Researcher: The target is the Bacillaceae UPF0178 protein HFA01_03040: MPNLNVHIYVDADSCPVQEEIIDVCAQYNLHPYFIATVNHYSREKAEAGWMFVDDGSQSVDMYILNQVGEGDVVITQDLSLAVLLTSKGVYVLTPRGKLVRENDADNIMNQKFIRQQTMKQRKKWKGPSAFTAQDREKFRSVFQKLLSEHEGF

The starting minibinder is: SNYSPEEQERINAQYRTAARALLYIYIRTLDRLEEVLNATEAAGGDPELEAEIEALIAIADALWAGFMELMEKGR

Predicted starting complex, target first:
């Protein structure tokens, strides 16, 4: 039985790549920990091994922050959580296949400042495009590459 | 500086850690601001939502200013 010391945590409340995560993790004999609030509980999710945390504000973020160690992988679209995680030596991967790095914080802050200025002027901010099959394939490819680099340890 | 290089880097790292906490709160404040703006548009103007918008803008401005100060101190 492989004894990989990497853990995979998924911020599951709005994750569009659940099947891709499961499939890639199975290739490396890893079990992803899908984390959601109890408000999203279902028998199907519980039978699939999801973990449920208190429904308090930001409880999923706090649970993940308290569980992760250096070298772990977190899958989330939440850039605020990503900024905290990368300072702890955690690899953060978004569902669209972006690997977030520690030195991305300044760029993230600048993008958010521009977003704030747009909202202060009540101008319409265009949200992200619809999630596509190409996004899924990019996520799968980046995630496989990330795990293959961990496998060589 | 009268601190050793190791002591100065520890102090700087503490400022950077605090700055990241402010950035976390800042981003979530902006997410809430977007939600309230969308709700106000759908409602066609709501004084309670407008008051919340003004409060969130003030909070976001304070968080941005705090972040910039902490990042400078952590250089």
């Amino acid at each position: 039985m492989p004894n990989l010391n990497v853990h995979i945590y998924v911020d599951a409340d709005s994750c569009p790549v659940q099947e891709e995560i499961i499939d890639v993790c199975a290739q490396y004999n890893l079990h992803p920990y899908f984390i959601a609030t109890v408000n999203h509980y279902s028998r199907e999710k519980a039978e699939a091994g999801w973990m449920f945390v208190d429904d308090g504000s930001q409880s999923v973020d706090m649970y993940i922050l308290n569980q992760v160690g250096e070298g772990d992988v977190v899958i989330t679209q939440d850039l605020s959580l990503a900024v905290l995680l990368t300072s702890k030596g955690v690899y953060v991967l978004t569902p669209r296949g972006k690997l977030v790095r520690e030195n991305d914080a300044d760029n993230i802050m600048n993008q958010k400042f521009i977003r704030q200025q747009t909202m202060k002027q009540r101008k319409k901010w265009k949200g992200p495009s619809a999630f596509t099959a190409q996004d899924r394939e990019k996520f799968r490819s980046v995630f496989q590459k990330l795990l293959s680099e961990h496998e060589g340890f | 500086s009268n601190y050793s290089p190791e002591e100065q880097e520890r102090i700087n790292a503490q400022y950077r850690t605090a700055a990241r906490a402010l950035l976390y709160i800042y981003i979530r404040t902006l997410d809430r601001l977007e939600e309230v703006l969308n709700a106000t548009e759908a409602a066609g103007g709501d004084p309670e939502l407008e008051a919340e918008i003004e409060a969130l803008i003030a909070i976001a401005d304070a968080l941005w200013a705090g972040f910039m100060e902490l990042m400078e101190k952590g250089r």

Modeller: All structures and binding effects here are computed predictions, not measurements.

Researcher: Is the p.Ile27Met design a stronger or weaker binder than the starting baseline?

Modeller: Weaker, by prediction. On the binder's first helix, Ile27 rests against target Ser80 and Lys112. Methionine keeps both and adds target Val83, so the contacts don't explain the loss.

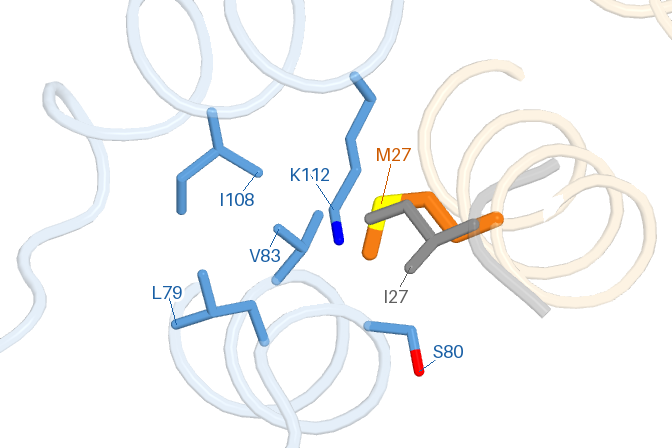
Binder p.Ile27Met, with the old side chain gray, the new one orange, and target residues including Ser80, Val83 and Lys112 blue. In every panel, a dashed line is a polar contact in that particular model; the text follows the consensus of the predictions, so the two can differ.

Researcher: Might p.Arg28Ser bind more poorly?

Modeller: Yes, much poorer binding is expected. Binder Arg28, on the same helix, forms salt bridges with target Asp61 and Asp78. Serine only grazes target Gln58 and Ser80, and is probably too short, as well as uncharged, to engage that acidic pair.

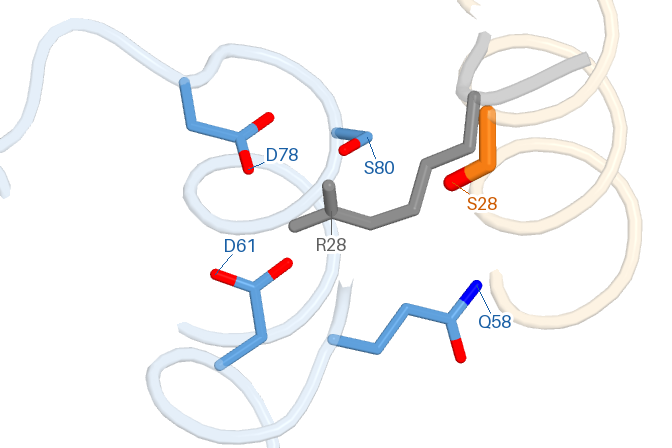
Binder p.Arg28Ser with target Gln58, Asp61, Asp78 and Ser80.

Researcher: Is p.Ala60Ser + p.Asp61Gln, on the second helix, likely to hurt the interaction?

Modeller: Yes, it is predicted to hurt. Binder Ser60 hydrogen-bonds to target Gln116, which alanine hardly reaches. But replacing binder Asp61 removes its hydrogen bond to that glutamine and its salt bridge to target Lys120. That loss may dominate, though neither mutation appears alone.

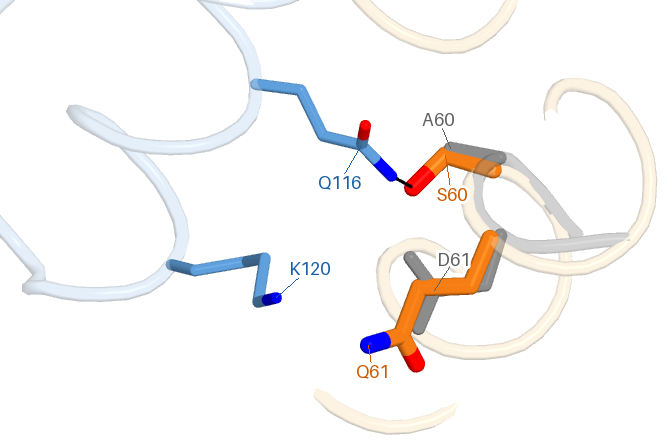
Binder p.Ala60Ser + p.Asp61Gln with target Gln116 and Lys120.

Researcher: Does p.Ile27Asp show enhanced affinity over the baseline?

Modeller: Yes, predicted affinity is greatly enhanced, and this becomes the baseline. Aspartate keeps isoleucine's contacts, hydrogen-bonds to target Ser80, and forms salt bridges with target Lys112 and Arg115. Pairing with those positive charges apparently outweighs repulsion from nearby target Asp78.

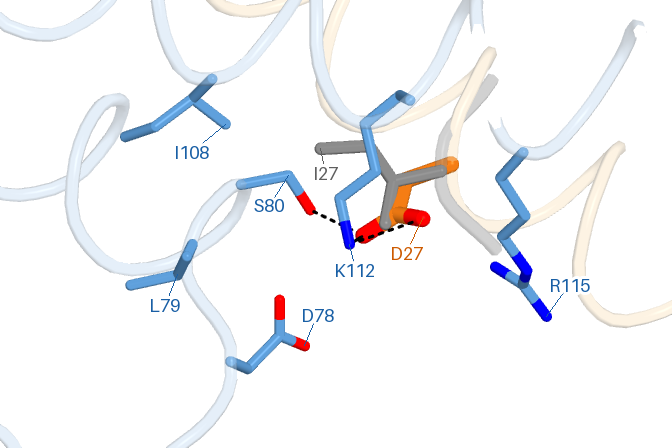
Binder p.Ile27Asp with target Asp78, Ser80, Lys112 and Arg115.

Researcher: Is the p.Tyr24Phe design a stronger binder?

Modeller: No, it is modelled as weaker. On the binder's first helix, Tyr24 lies against target Met62, Leu81 and Leu84 and hydrogen-bonds to target Asp61. Phenylalanine retains much of the packing but lacks that bond, suggesting the hydroxyl matters.

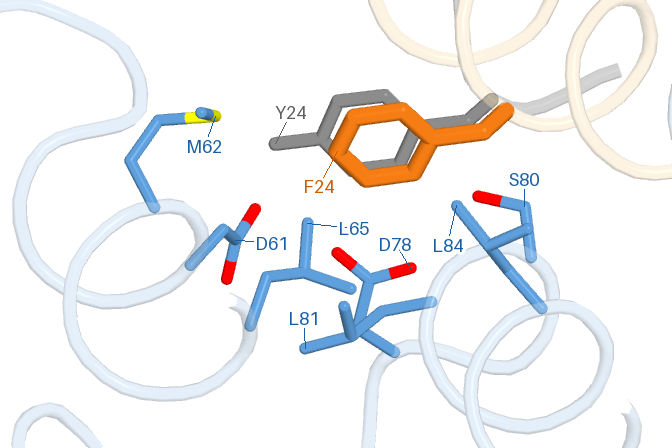
Binder p.Tyr24Phe with target Asp61, Met62, Leu65, Leu81 and Leu84.

Researcher: Which describes p.Arg28Lys + p.Leu30Asp, stronger or weaker than the baseline?

Modeller: Neither; predicted binding is equivalent, so the baseline stays. Binder Lys28 keeps the salt bridge to target Asp78 but loses the one to target Asp61. Nearby, binder Leu30 touches target Lys112, Arg115, Gln116 and Met119, while aspartate retains only Gln116 and Met119. The mutations could be individually harmless or offset each other.

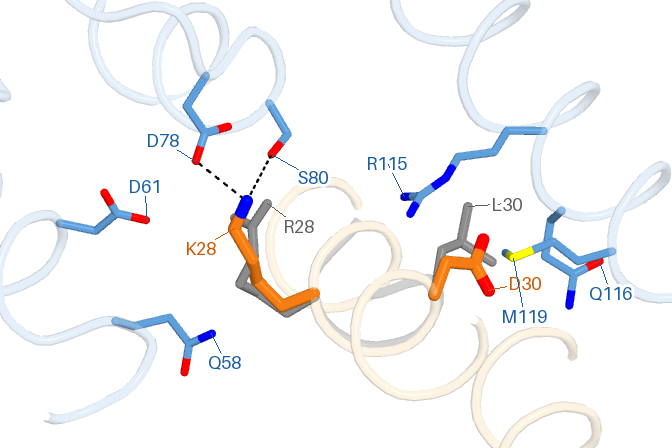
Binder p.Arg28Lys + p.Leu30Asp with target Asp61, Asp78, Arg115, Gln116 and Met119.

Researcher: Might p.Tyr26Phe bind more poorly?

Modeller: Yes, poorer binding is expected. Binder Tyr26, on the first helix, contacts target Met109, Lys112 and Gln116, hydrogen-bonding to the last. Phenylalanine loses that bond and the methionine contact, which plausibly explains the decline.

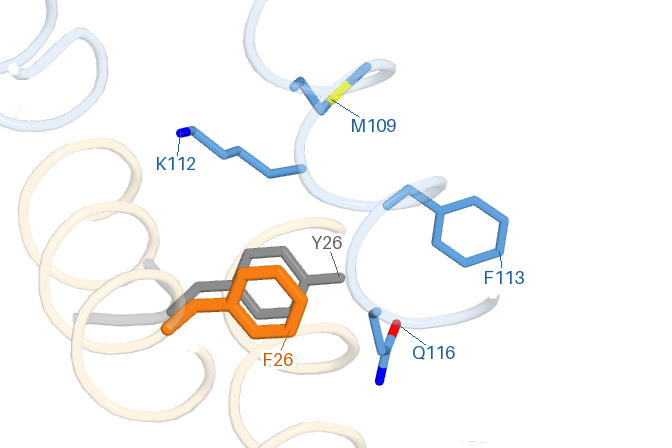
Binder p.Tyr26Phe with target Met109, Lys112, Phe113 and Gln116.

Researcher: Is p.Leu30Lys likely to hurt the interaction?

Modeller: Yes, the predicted harm is large. The leucine sits against target Lys112, Arg115, Gln116 and Met119, where another positive charge might be repelled. That remains tentative, because this variant cannot be placed reliably on the target.

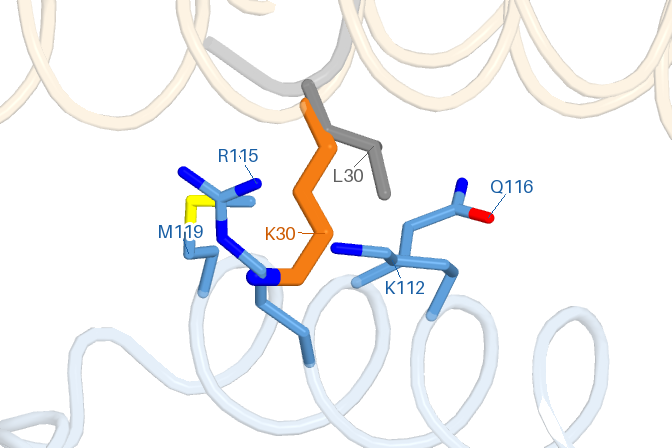
Binder p.Leu30Lys laid onto the earlier design's pose, with target Lys112, Arg115, Gln116 and Met119.

Researcher: Does p.Phe67Ile enhance affinity?

Modeller: Yes, computed affinity improves, and it joins p.Ile27Asp in the baseline. Either side chain at this second-helix position touches target Met109. Binder Met71 now reaches that methionine while binder Tyr26 loses it. The smaller side chain may allow better packing, but the contacts give no clear reason.

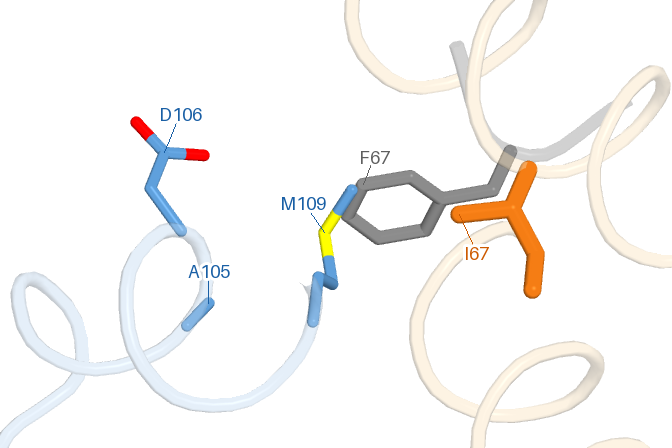
Binder p.Phe67Ile with target Ala105, Asp106 and Met109.

Researcher: Is the p.Tyr24His design a stronger binder?

Modeller: No, it is predicted to be far weaker. Histidine hydrogen-bonds to target Ser57 and still touches target Gln58, but gives up target Asp61, Met62, Leu81 and Leu84. The binder shifts, and its Asp27 loses packing against target Ser80 and Lys112. A smaller, more polar ring seems unable to fill tyrosine's place.

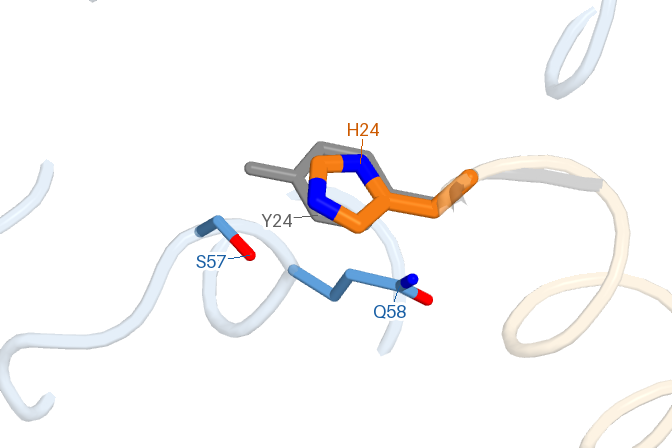
Binder p.Tyr24His with target Ser57 and Gln58, the old binder laid onto the new pose.

Researcher: Is p.Ile57Phe stronger or weaker than the baseline?

Modeller: Neither; modelled binding is equivalent, and it is not kept. On the binder's second helix, Ile57 touches target Lys120. The ring also reaches target Gln116 and Met119, but binder Glu34 loses contact with that methionine, so this may be an even trade.

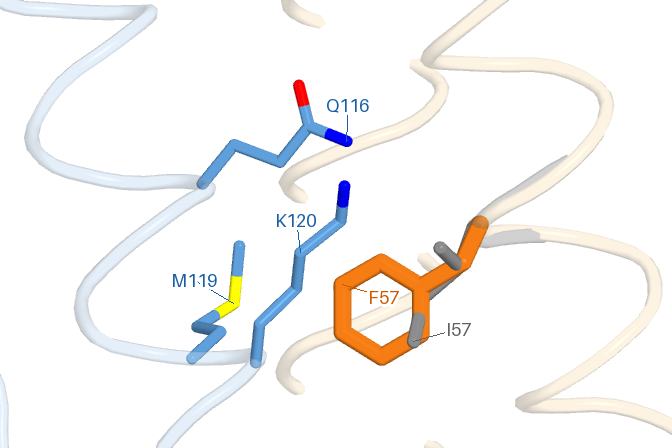
Binder p.Ile57Phe with target Gln116, Met119 and Lys120.

Researcher: Might p.Ala21Met + p.Glu34Lys, both on the first helix, bind more poorly?

Modeller: No, similar binding is expected, and the baseline stands. Binder position 21 only brushes target Leu84 with either side chain. Binder Lys34 stays against target Met119 but loses glutamate's salt bridge to target Arg115. That bridge may be dispensable, though the paired mutation leaves this uncertain.

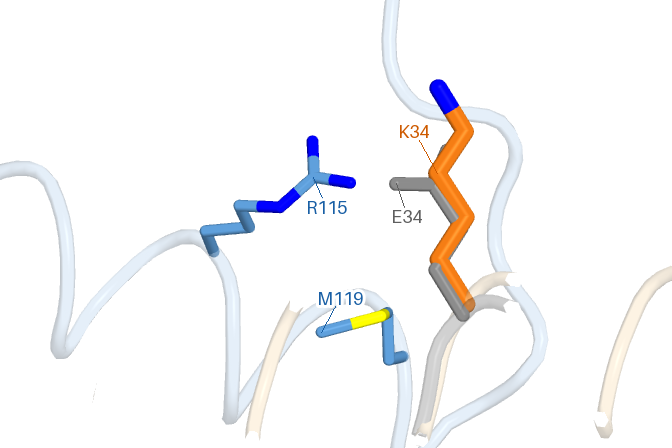
Binder p.Glu34Lys with target Arg115 and Met119.

Researcher: Is p.Tyr24Gln likely to hurt the interaction?

Modeller: Yes, severely, the prediction says. Glutamine touches and hydrogen-bonds to target Gln58, but loses tyrosine's bond to target Asp61 and its hydrophobic contacts. The binder shifts again, suggesting that a polar group cannot substitute for the large ring.

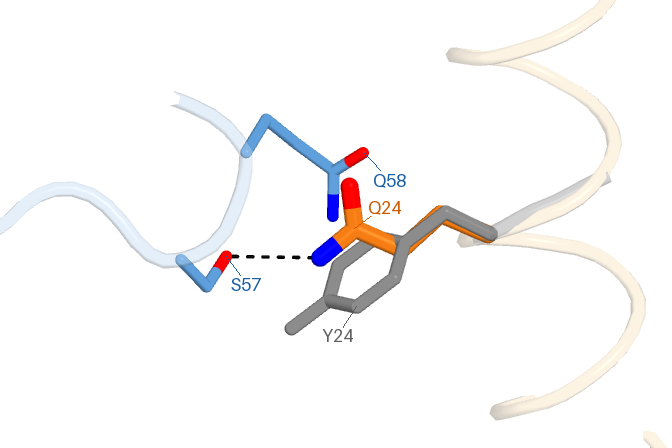
Binder p.Tyr24Gln with target Ser57 and Gln58, the old binder laid onto the new pose.

Researcher: Does p.Tyr24Arg + p.Trp64Met show enhanced affinity?

Modeller: No, predicted affinity is greatly diminished. Binder Arg24 forms a salt bridge with target Asp61 and a hydrogen bond with target Ser59, but tyrosine's packing disappears and the pose moves. On the second helix, binder Met64 keeps tryptophan's contact with target Met109 but loses target Phe113. The shift resembles those with histidine and glutamine, though either mutation could contribute.

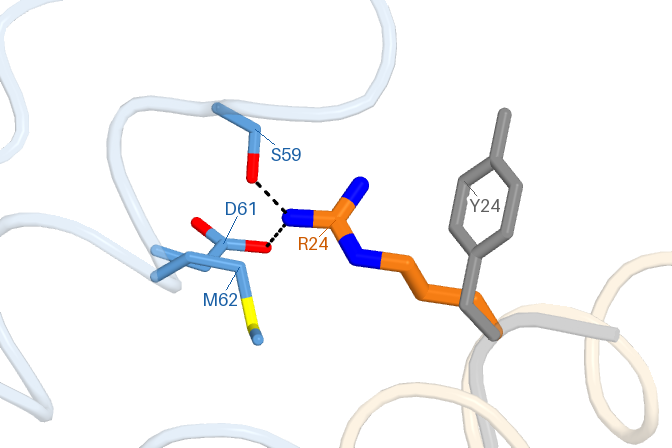
Binder p.Tyr24Arg with target Ser59, Asp61 and Met62, the old binder laid onto the new pose.

Researcher: Is the p.Leu23Trp design a stronger binder?

Modeller: No, it is modelled as much weaker. On the first helix, binder Leu23 touches target Met109. Tryptophan adds target Leu79, Ser80, Val83, Ile108 and Lys112, yet binder Asp27 loses its salt bridge to target Arg115, and binder Leu30 loses contact with that arginine. The bulk may disrupt more valuable interactions than it creates.

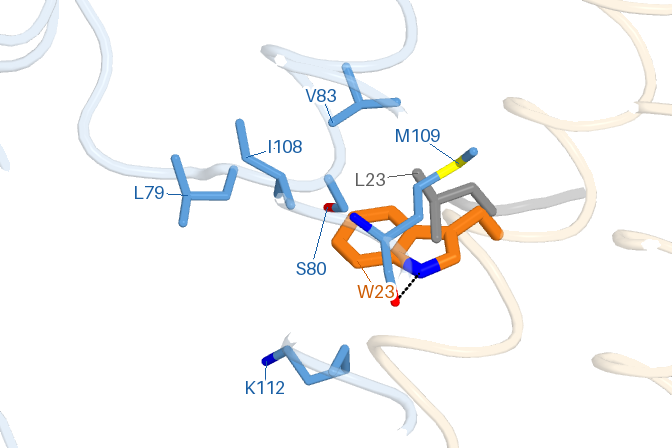
Binder p.Leu23Trp with target Leu79, Ser80, Val83, Ile108, Met109 and Lys112.

Researcher: Which describes p.Arg20Tyr + p.Leu30Gly, stronger or weaker than the baseline?

Modeller: Stronger, by prediction, and both are kept. On the first helix, binder Arg20 touches target Val83 and Leu84 and forms a salt bridge with target Glu102. Tyrosine swaps that bridge for a hydrogen bond and extends the packing to target Ser87 and Ala105. Binder Gly30 sheds leucine's packing, but its backbone hydrogen-bonds to target Arg115. The ring may suit its partly hydrophobic surroundings, but neither mutation can take the credit alone.

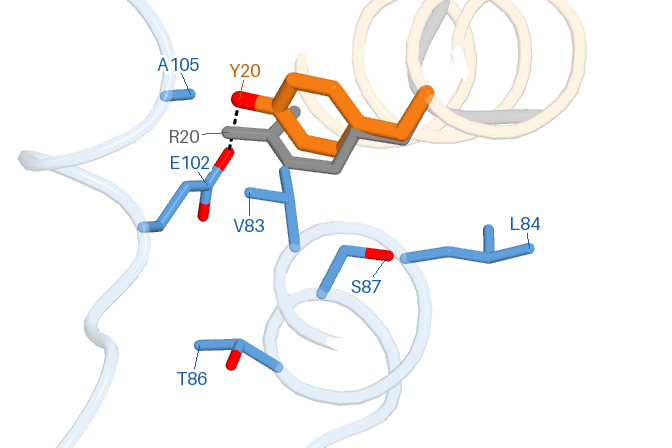
Binder p.Arg20Tyr with target Val83, Leu84, Ser87, Glu102 and Ala105.

Researcher: Which design is best overall?

Modeller: The one carrying p.Arg20Tyr + p.Ile27Asp + p.Leu30Gly + p.Phe67Ile, predicted to bind far better than the start, with a confidently modelled interface: SNYSPEEQERINAQYRTAAYALLYIYDRTGDRLEEVLNATEAAGGDPELEAEIEALIAIADALWAGIMELMEKGR

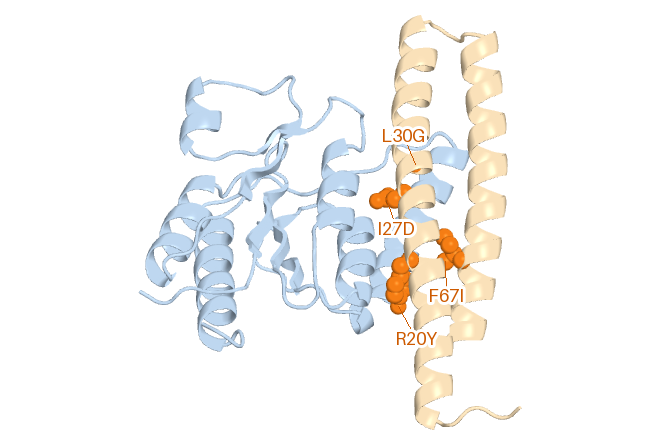
The final complex, with the target pale blue, the binder pale orange, and side chains differing from the start as orange spheres.

Researcher: What does this target want from a binder?

Modeller: The predictions favor matched charges and tyrosines along the binder's first helix. Position 27 prefers aspartate facing target Lys112 and Arg115, and position 28 a long positive side chain facing target Asp78. Tyrosine at 24 combines hydrophobic packing with a hydrogen bond to target Asp61. Tyrosine also beats phenylalanine at 26, and is favored at 20 together with glycine at 30.

On the binder's second helix, they favor isoleucine at 67, near target Met109, and probably aspartate at 61, opposite target Lys120. They disfavor replacing binder Tyr24, or placing tryptophan at 23, methionine at 27, serine at 28 or lysine at 30. Larger side chains that merely add contacts bring no predicted gain at binder positions 23, 27 or 57.